User: Which surface of the target does this nanobody cover? The target is a plasmid stabilization protein from an unclassified Bacteroidota bacterium.

Target: MEIVWSERASQNLHHIYEYIAHDSVYYAERFVSKMVVSIEKQLISFPHTGRFVPELTHTPYHFLKEVIFGNYRILYNPDNLPHKITIIAVVHAKQKIQKLPIEDWVIE

Starting binder: DVQLQASGGGSVQAGGSLRLSCVASQNLSSNAIMGWYRQVPGSQRERVALIFLGITLYAGSVEGRFTISRDNAKNSIYLQMNNLKPEDSAVYYCRADDGNDYWGQGTQVTVSS

Here is the predicted structure of the unmutated complex.
């Protein structure tokens, strides 16, 4: 089982890094590293451990799942490709998922 | 336990170039954060360059002059330093973070006018 980080998810992580790095570059690096390791370890062992994203229930994207790290929601597709789990996005818990351009993210 | 070995430091005149190398003793995750820091005695270490998830970041003072690269097959990262200035003189440390924090021993770079 392999974890694939989409271009959007990678950009999300870089924005999170930059946001934290204004206060502490070292802490930003530790935080992002621990997030990535935690997500990959959890999802490789238990691909379906996340919950369905409640905001997407009545959309074509109802199949997306999420796990939580700190104040962040990690949106992923457990069944995108054989033996692959795709991380679609990493968003702050305060963001309004229903207002995001999800369709542009899932095509990948 | 991972050990990082930095090399390639030395003395050079202003305007010159150096290439630093850092080799990890064992494979690190391809998603590990890797980079270079530098420190002048009496100051805090500062991030010079960082690479993770296919994207590179640089300190403003070195952007356009330094290039970080990674060779996963050799468990190595590199820092190509061009157009060196006296203010680039420092001990350069490589770093890796795969959930565990690893630092190299450092390599001295001295740039003279």
């Amino acid at each position: 089982m392999e974890i694939v980080w989409s271009e959007r998810a990678s950009q999300n992580l870089h924005h999170i890094y930059e946001y934290i790095a204004h206060d502490s570059v070292y802490y930003a690096e530790r935080f992002v590293s621990k997030m990535v390791v935690s997500i990959e370890k959890q999802l490789i062992s238990f691909p379906h451990t996340g919950r369905f994203v409640p905001e997407l229930t009545h959309t074509p994207y109802h199949f997306l799942k999420e796990v939580i790290f700190g104040n962040y929601r990690i949106l992923y597709n457990p069944d995108n490709l054989p033996h692959k789990i795709t991380i679609i996005a990493v968003v702050h818990a305060k963001q309004k998922i229903q207002k995001l351009p999800i369709e542009d993210w899932v095509i990948e | 336990d991972v050990q990082l070995q930095a090399s390639g430091g030395g003395s050079v005149q202003a305007g010159g170039s150096l290439r630093l190398s850092c080799v990890a003793s064992q494979n690190l995750s391809s998603n590990a954060i890797m980079g270079w820091y530098r420190q002048v005695p009496g100051s805090q270490r500062e991030r010079v360059a960082l690479i993770f998830l296919g994207i590179t970041l640089y300190a403003g003072s070195v952007e356009g002059r330094f290039t970080i690269s990674r060779d996963n097959a050799k468990n190595s990262i590199y820092l190509q330093m061009n157009n060196l200035k006296p203010e680039d003189s420092a001990v350069y440390y490589c770093r890796a973070d795969d959930g565990n924090d690893y630092w190299g021993q450092g390599t001295q770079v001295t740039v003279s006018s």

Advisor: A mostly helical face, running from target Ser10 to Glu40, plus Trp5 on a strand. The binder's CDR2 lies against target His14 and Tyr17, while CDR3 meets Tyr26, Glu29, Arg30 and Ser33. Numbering is sequential along each chain. The structures here are computed, and every effect on binding is a prediction drawn from them, not a measurement.

User: Is the Ile55Gly mutant a weaker or stronger partner for the target?

Advisor: Stronger, by prediction. Ile55 in CDR2 packs against target His14, which glycine hardly reaches. The contacts don't explain the gain, though the loop may settle more easily without a branched side chain. This mutant becomes the reference.

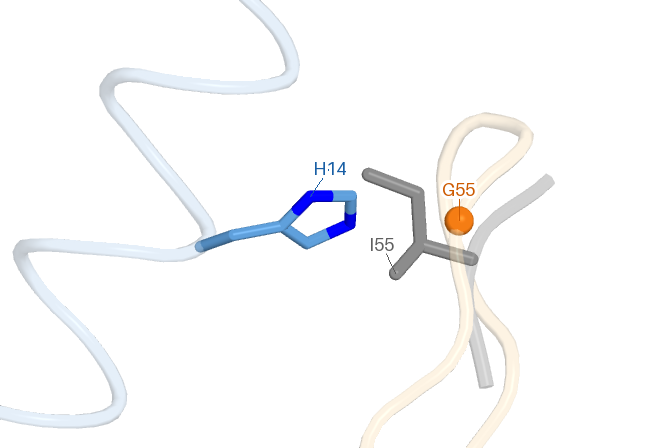
Ile55Gly beside target His14, with the old side chain in gray, the new one in orange and target residues in blue. Throughout, dashed lines are the polar contacts of just the one model drawn; the description keeps to bonds found in a majority of the models.

User: Does Arg95Gln improve, impair or maintain binding?

Advisor: It likely impairs it severely. Arg95 in CDR3 rests on target Tyr26 and forms a salt bridge with Glu29, despite lying near the positive Arg30. Neutral glutamine cannot form that bridge, but the mutant has no reliable pose, so the cause stays uncertain.

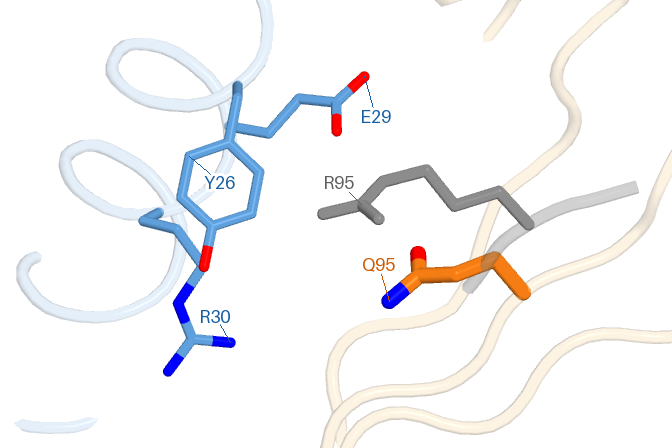
Arg95Gln with target Tyr26, Glu29 and Arg30.

User: What's the effect of Leu50Lys?

Advisor: Negative, and strongly so in the prediction. Leu50 in CDR2 packs against target Tyr17 and Glu29. With lysine, no convincing complex emerges. Burying a charge there may be too costly, even near a glutamate.

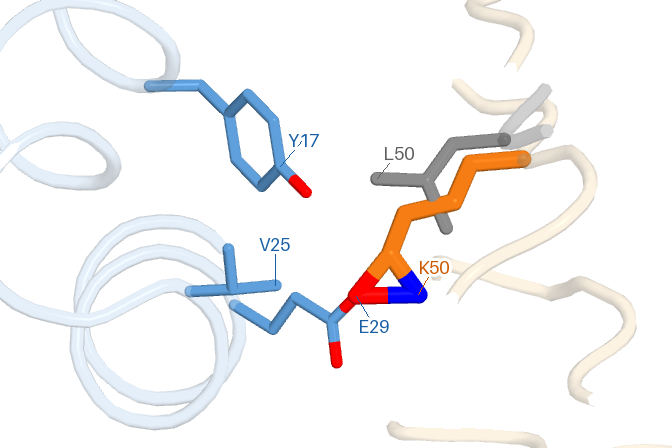
Leu50Lys with target Tyr17, Val25 and Glu29.

User: Imagine the reference with only Leu50Met. How would its affinity compare?

Advisor: Comparable predicted affinity. Methionine covers target Tyr17 and Glu29 as leucine does, which suits a nonpolar side chain of similar size. The reference keeps leucine.

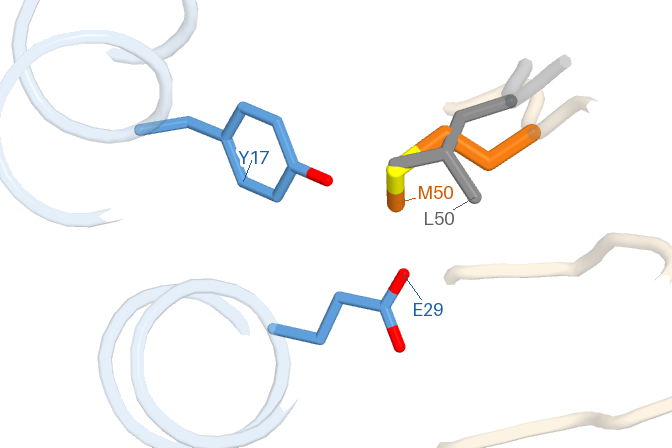
Leu50Met with target Tyr17 and Glu29.

User: How's binding affected by Phe52Tyr?

Advisor: Very negatively, as modelled. Phe52 in CDR2 nestles among target His14, Tyr17 and Val32, with a backbone hydrogen bond to His14. The tyrosine mutant cannot be placed with confidence, perhaps because its hydroxyl finds neither room nor a partner.

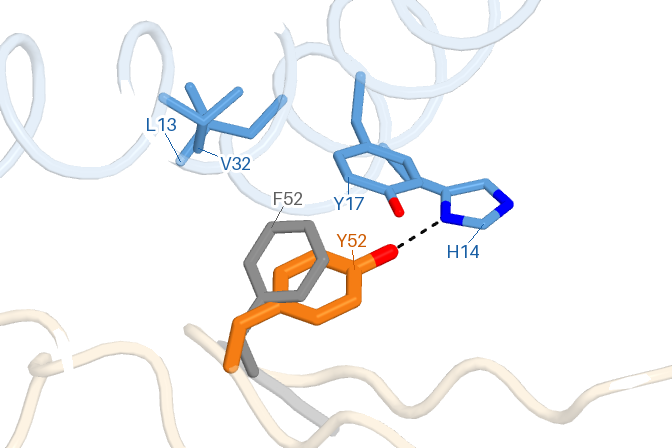
Phe52Tyr with target Leu13, His14, Tyr17 and Val32.

User: How would binding shift with Arg95Asp?

Advisor: It is not expected to shift much, and the reference stands. The salt bridge to target Glu29 gives way to like charges close together, and binder Asp97 and Asp101 also end up near Glu29. The contacts don't explain why this is tolerated when glutamine isn't, but the bridge alone evidently cannot account for the glutamine result.

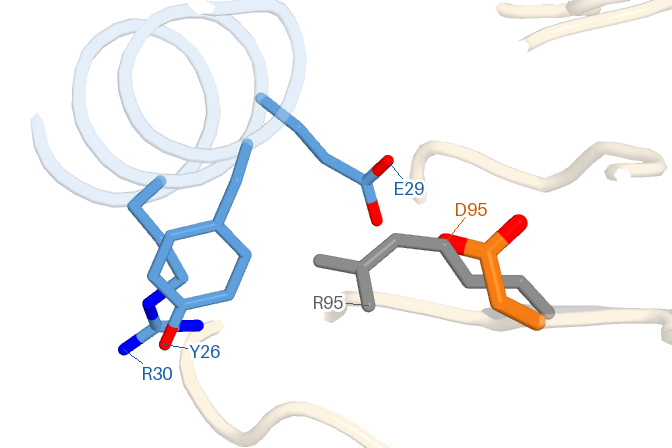
Arg95Asp with target Tyr26, Glu29 and Arg30.

User: Does Gly99Leu make a weaker or stronger partner?

Advisor: Much weaker, the prediction suggests. The backbone of Gly99 in CDR3 hydrogen-bonds to target Arg30 and Ser33. Leucine keeps the first bond and adds packing on Lys34 and Val37, but the second goes, as does a bond from binder Asp97 to Ser33. A side chain here may distort the loop.

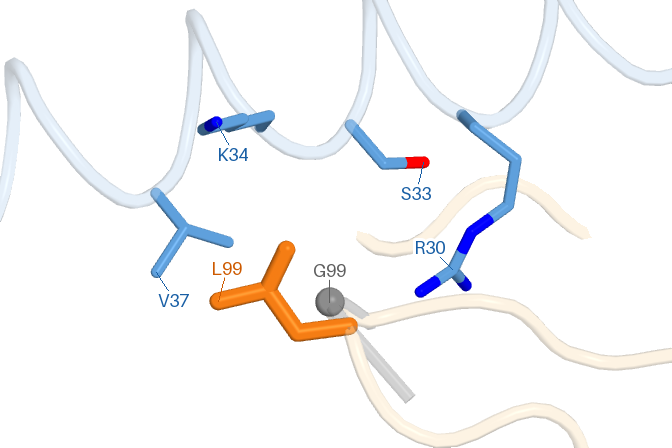
Gly99Leu with target Arg30, Ser33, Lys34 and Val37.

User: Would Gly99Arg improve, impair or maintain binding?

Advisor: It likely impairs it greatly. Both backbone hydrogen bonds disappear, and the arginine lands near the positive Lys41 of the target. Two chemically different replacements faring so poorly suggests the loop needs glycine's small size or flexibility.

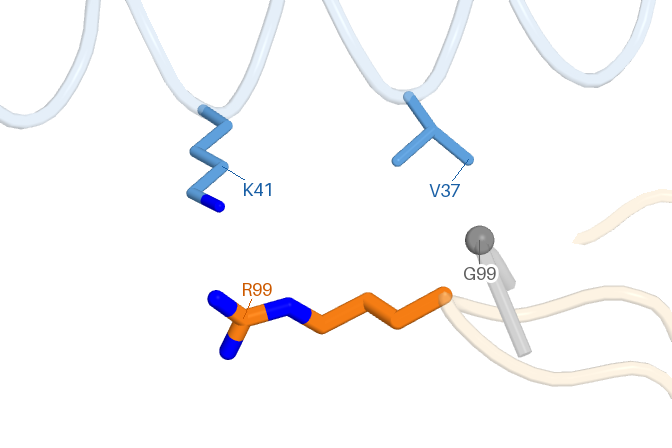
Gly99Arg with target Val37 and Lys41, the old binder laid onto the new pose.

User: What's the effect of Leu50Val?

Advisor: Positive, in the prediction. Valine stays on target Tyr17 but no longer reaches Glu29, and binder Gly99 loses its bond to Ser33. Withdrawing a greasy group from a carboxylate may help, though that is an inference. The reference now carries Ile55Gly + Leu50Val.

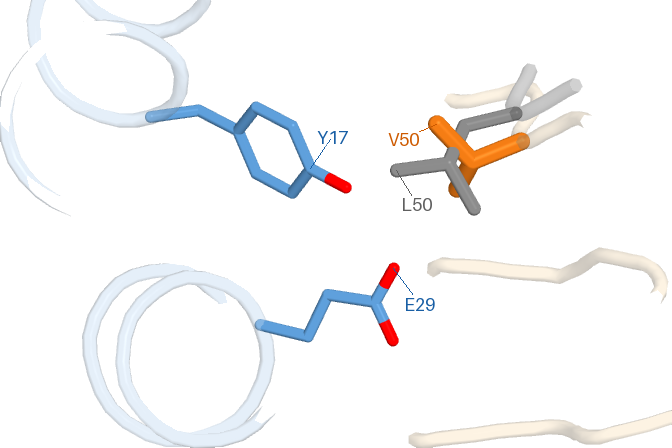
Leu50Val with target Tyr17 and Glu29.

User: How would affinity compare with Asp98Leu added?

Advisor: Lower predicted affinity than the reference. Asp98 in CDR3 only grazes target Val37, and leucine merely brushes Ser33 and Val37. It probably leaves a hydrophobic group exposed for little return.

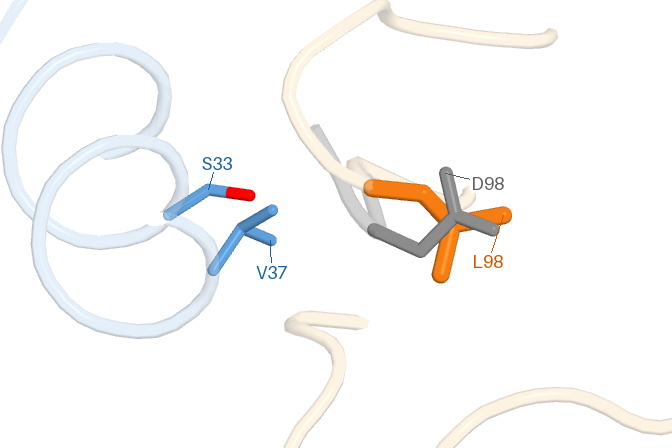
Asp98Leu with target Ser33 and Val37.

User: How's binding affected by Leu57Ser + Asp101Glu?

Advisor: Positively, as computed. In CDR2, Leu57 packs on target Tyr17 and Glu18, whereas serine keeps the Tyr17 contact and hydrogen-bonds to Glu18. In CDR3, Glu101 retains aspartate's hydrogen bond and packing with target Tyr26 but leaves Arg30. A hydroxyl plausibly suits Glu18 better than leucine does, yet neither edit can be credited alone. Both join the reference.

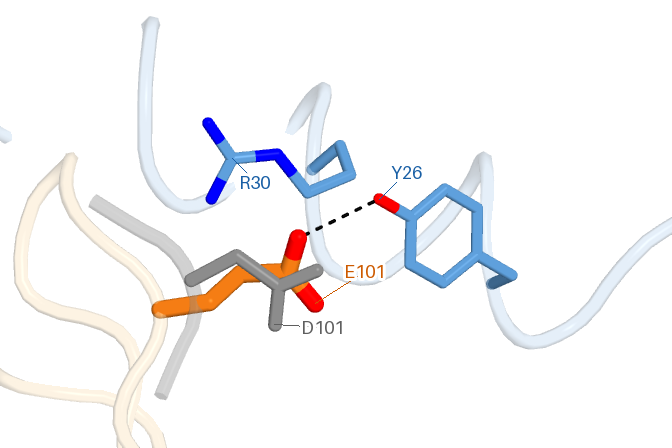
Asp101Glu with target Tyr26 and Arg30.

User: How would binding shift if the binder took on Ser30Lys?

Advisor: It would probably not shift. Ser30 in CDR1 has no lasting contact, and lysine reaches target Glu2 to form a salt bridge. Such peripheral pairs often add little because water competes for both charges. The edit is not kept.

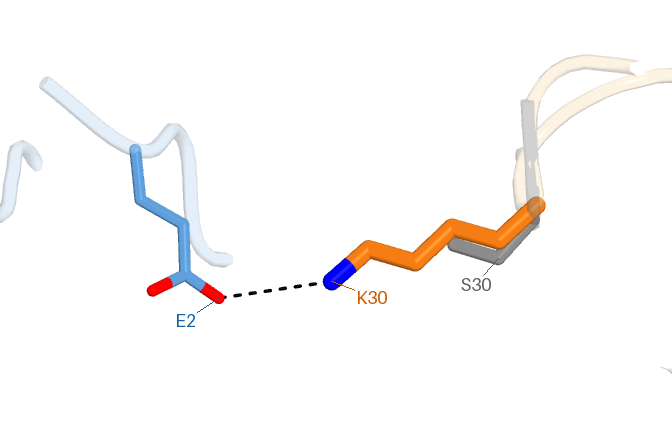
Ser30Lys with target Glu2.

User: Is the Asp97Ser mutant a weaker or stronger partner?

Advisor: Apparently neither, going by the prediction. Asp97 in CDR3 forms a salt bridge with target Arg30 and bonds to Ser33 through both backbone and side chain. Serine keeps only a hydrogen bond to Ser33, and binder Gly99 and Glu101 lose their bonds too. New packing on target Tyr26 by binder Tyr37, Arg95 and Trp103 may compensate. The reference keeps aspartate.

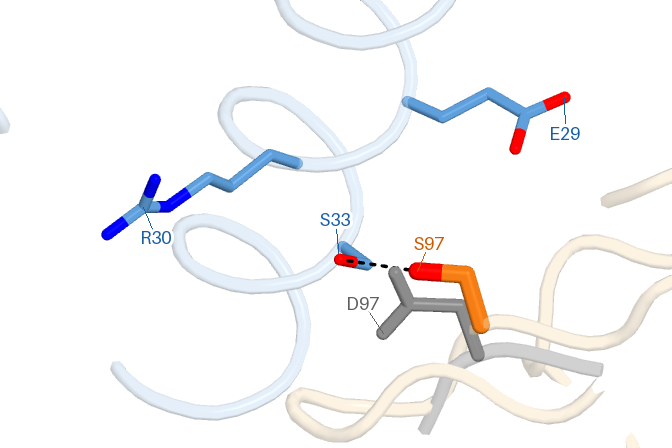
Asp97Ser with target Glu29, Arg30 and Ser33.

User: Estimate whether Ile33Ala improves, impairs or maintains binding.

Advisor: It likely impairs it. Ile33 in CDR1 lies across target Glu29, Val32 and Ser33, while alanine only skims Ser33. Binder Asp97 also loses its hydrogen bonds to that serine, so the isoleucine's bulk seems both to fill space and to support its neighbour.

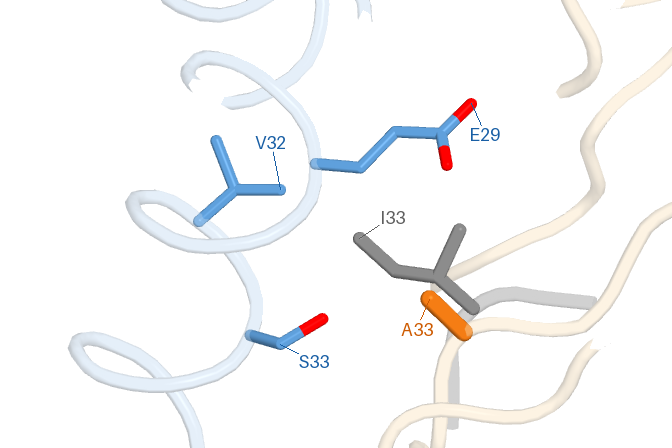
Ile33Ala with target Glu29, Val32 and Ser33.

User: And the effect of Val50Tyr?

Advisor: Negative, as modelled. Like valine, tyrosine packs on target Tyr17, and it adds a hydrogen bond to Glu18. The ring may simply be too large for a site where compact valine fares best.

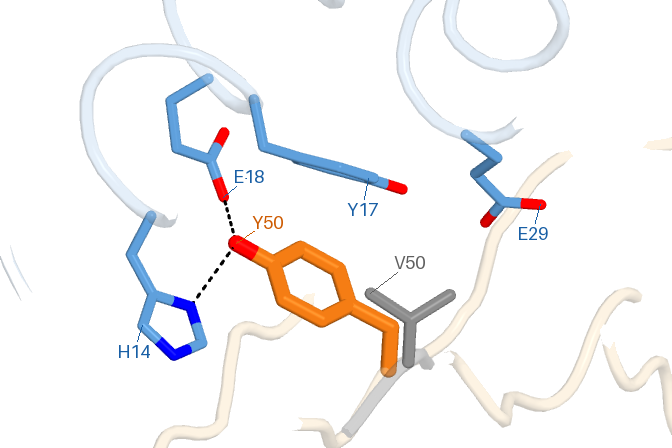
Val50Tyr with target His14, Tyr17, Glu18 and Glu29.

User: Imagine a version differing only by Asn31Arg. How does its affinity compare?

Advisor: Roughly unchanged in the prediction. Asn31 in CDR1 hydrogen-bonds to target Glu40. Arginine makes that a salt bridge, packs on Val36 and bonds to the backbone of Ile3. The cost of ordering a long side chain may cancel those gains, and asparagine stays.

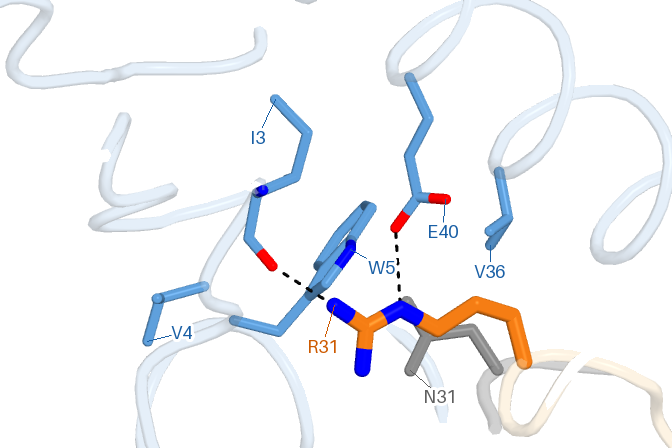
Asn31Arg with target Ile3, Val4, Trp5, Val36 and Glu40.

User: How's binding affected by Phe52Leu + Asp97Gln?

Advisor: Negatively, by prediction. Leu52 still touches target His14 and Tyr17 but gives up phenylalanine's reach to Leu13 and Val32 and its backbone bond to His14. Gln97 stays on target Ser33 without the Arg30 salt bridge. Since serine at 97 loses that bridge harmlessly, the missing ring is a reasonable suspect, but the two effects can't be separated.

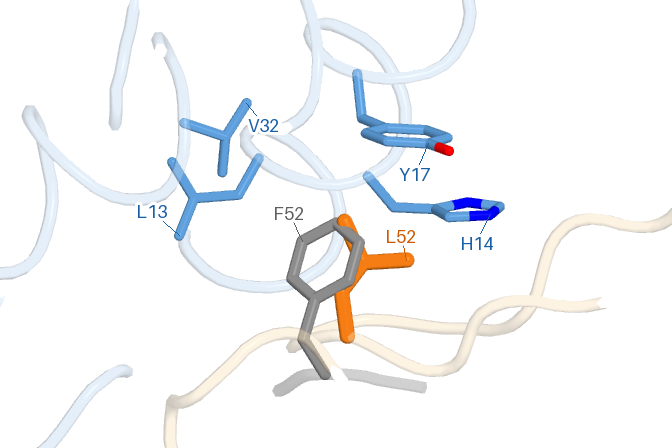
Phe52Leu with target Leu13, His14, Tyr17 and Val32.

User: How would binding shift with Gly55Ser + Ser57Ala?

Advisor: It would likely weaken. Ser55 restores packing on target His14, while Ala57 loses the hydrogen bond to Glu18 and most contact with Tyr17. Either could be responsible, since both reverse a feature of an earlier gain.

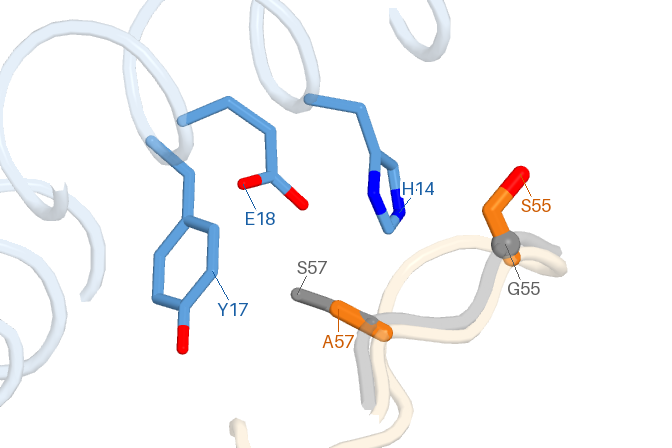
Gly55Ser + Ser57Ala with target His14, Tyr17 and Glu18.

User: Which design comes out best overall?

Advisor: The one carrying Leu50Val + Ile55Gly + Leu57Ser + Asp101Glu. It is predicted to bind far better than the starting nanobody, with a confidently modelled interface.

Final binder: DVQLQASGGGSVQAGGSLRLSCVASQNLSSNAIMGWYRQVPGSQRERVAVIFLGGTSYAGSVEGRFTISRDNAKNSIYLQMNNLKPEDSAVYYCRADDGNEYWGQGTQVTVSS

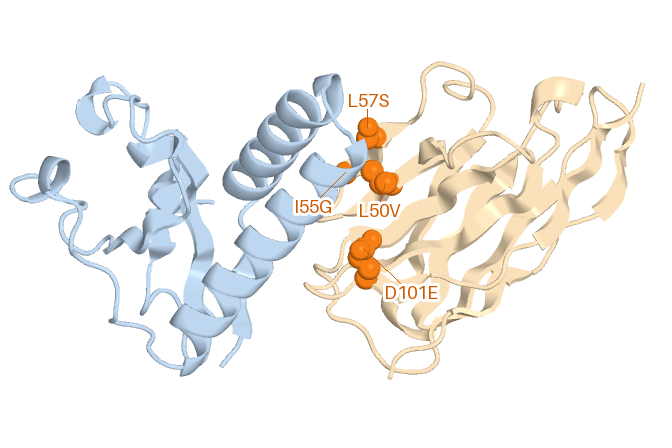
The final complex, with the target in pale blue, the binder in pale orange and side chains that differ from the start as orange spheres.

User: So what does this target want from a binder?

Advisor: The predictions favor a close nonpolar fit on its helices: phenylalanine at binder position 52 among target Leu13, His14, Tyr17 and Val32, compact valine at 50 against Tyr17, and isoleucine at 33 over Val32 and Ser33. They favor glycine at 55 and 99 and, as a pair, serine at 57 facing target Glu18 with glutamate at 101 facing Tyr26. Binder Tyr37, Arg47 and Leu53 also contact the target but are untested.

Charge pairing seems less decisive. Position 97 accepts aspartate or serine, 95 accepts arginine or aspartate but not glutamine, and new salt bridges from 30 or 31 bring no clear gain. The predictions argue against lysine or tyrosine at 50, a ring hydroxyl at 52, shrinking 33 to alanine, leucine at 98 and large side chains at 99.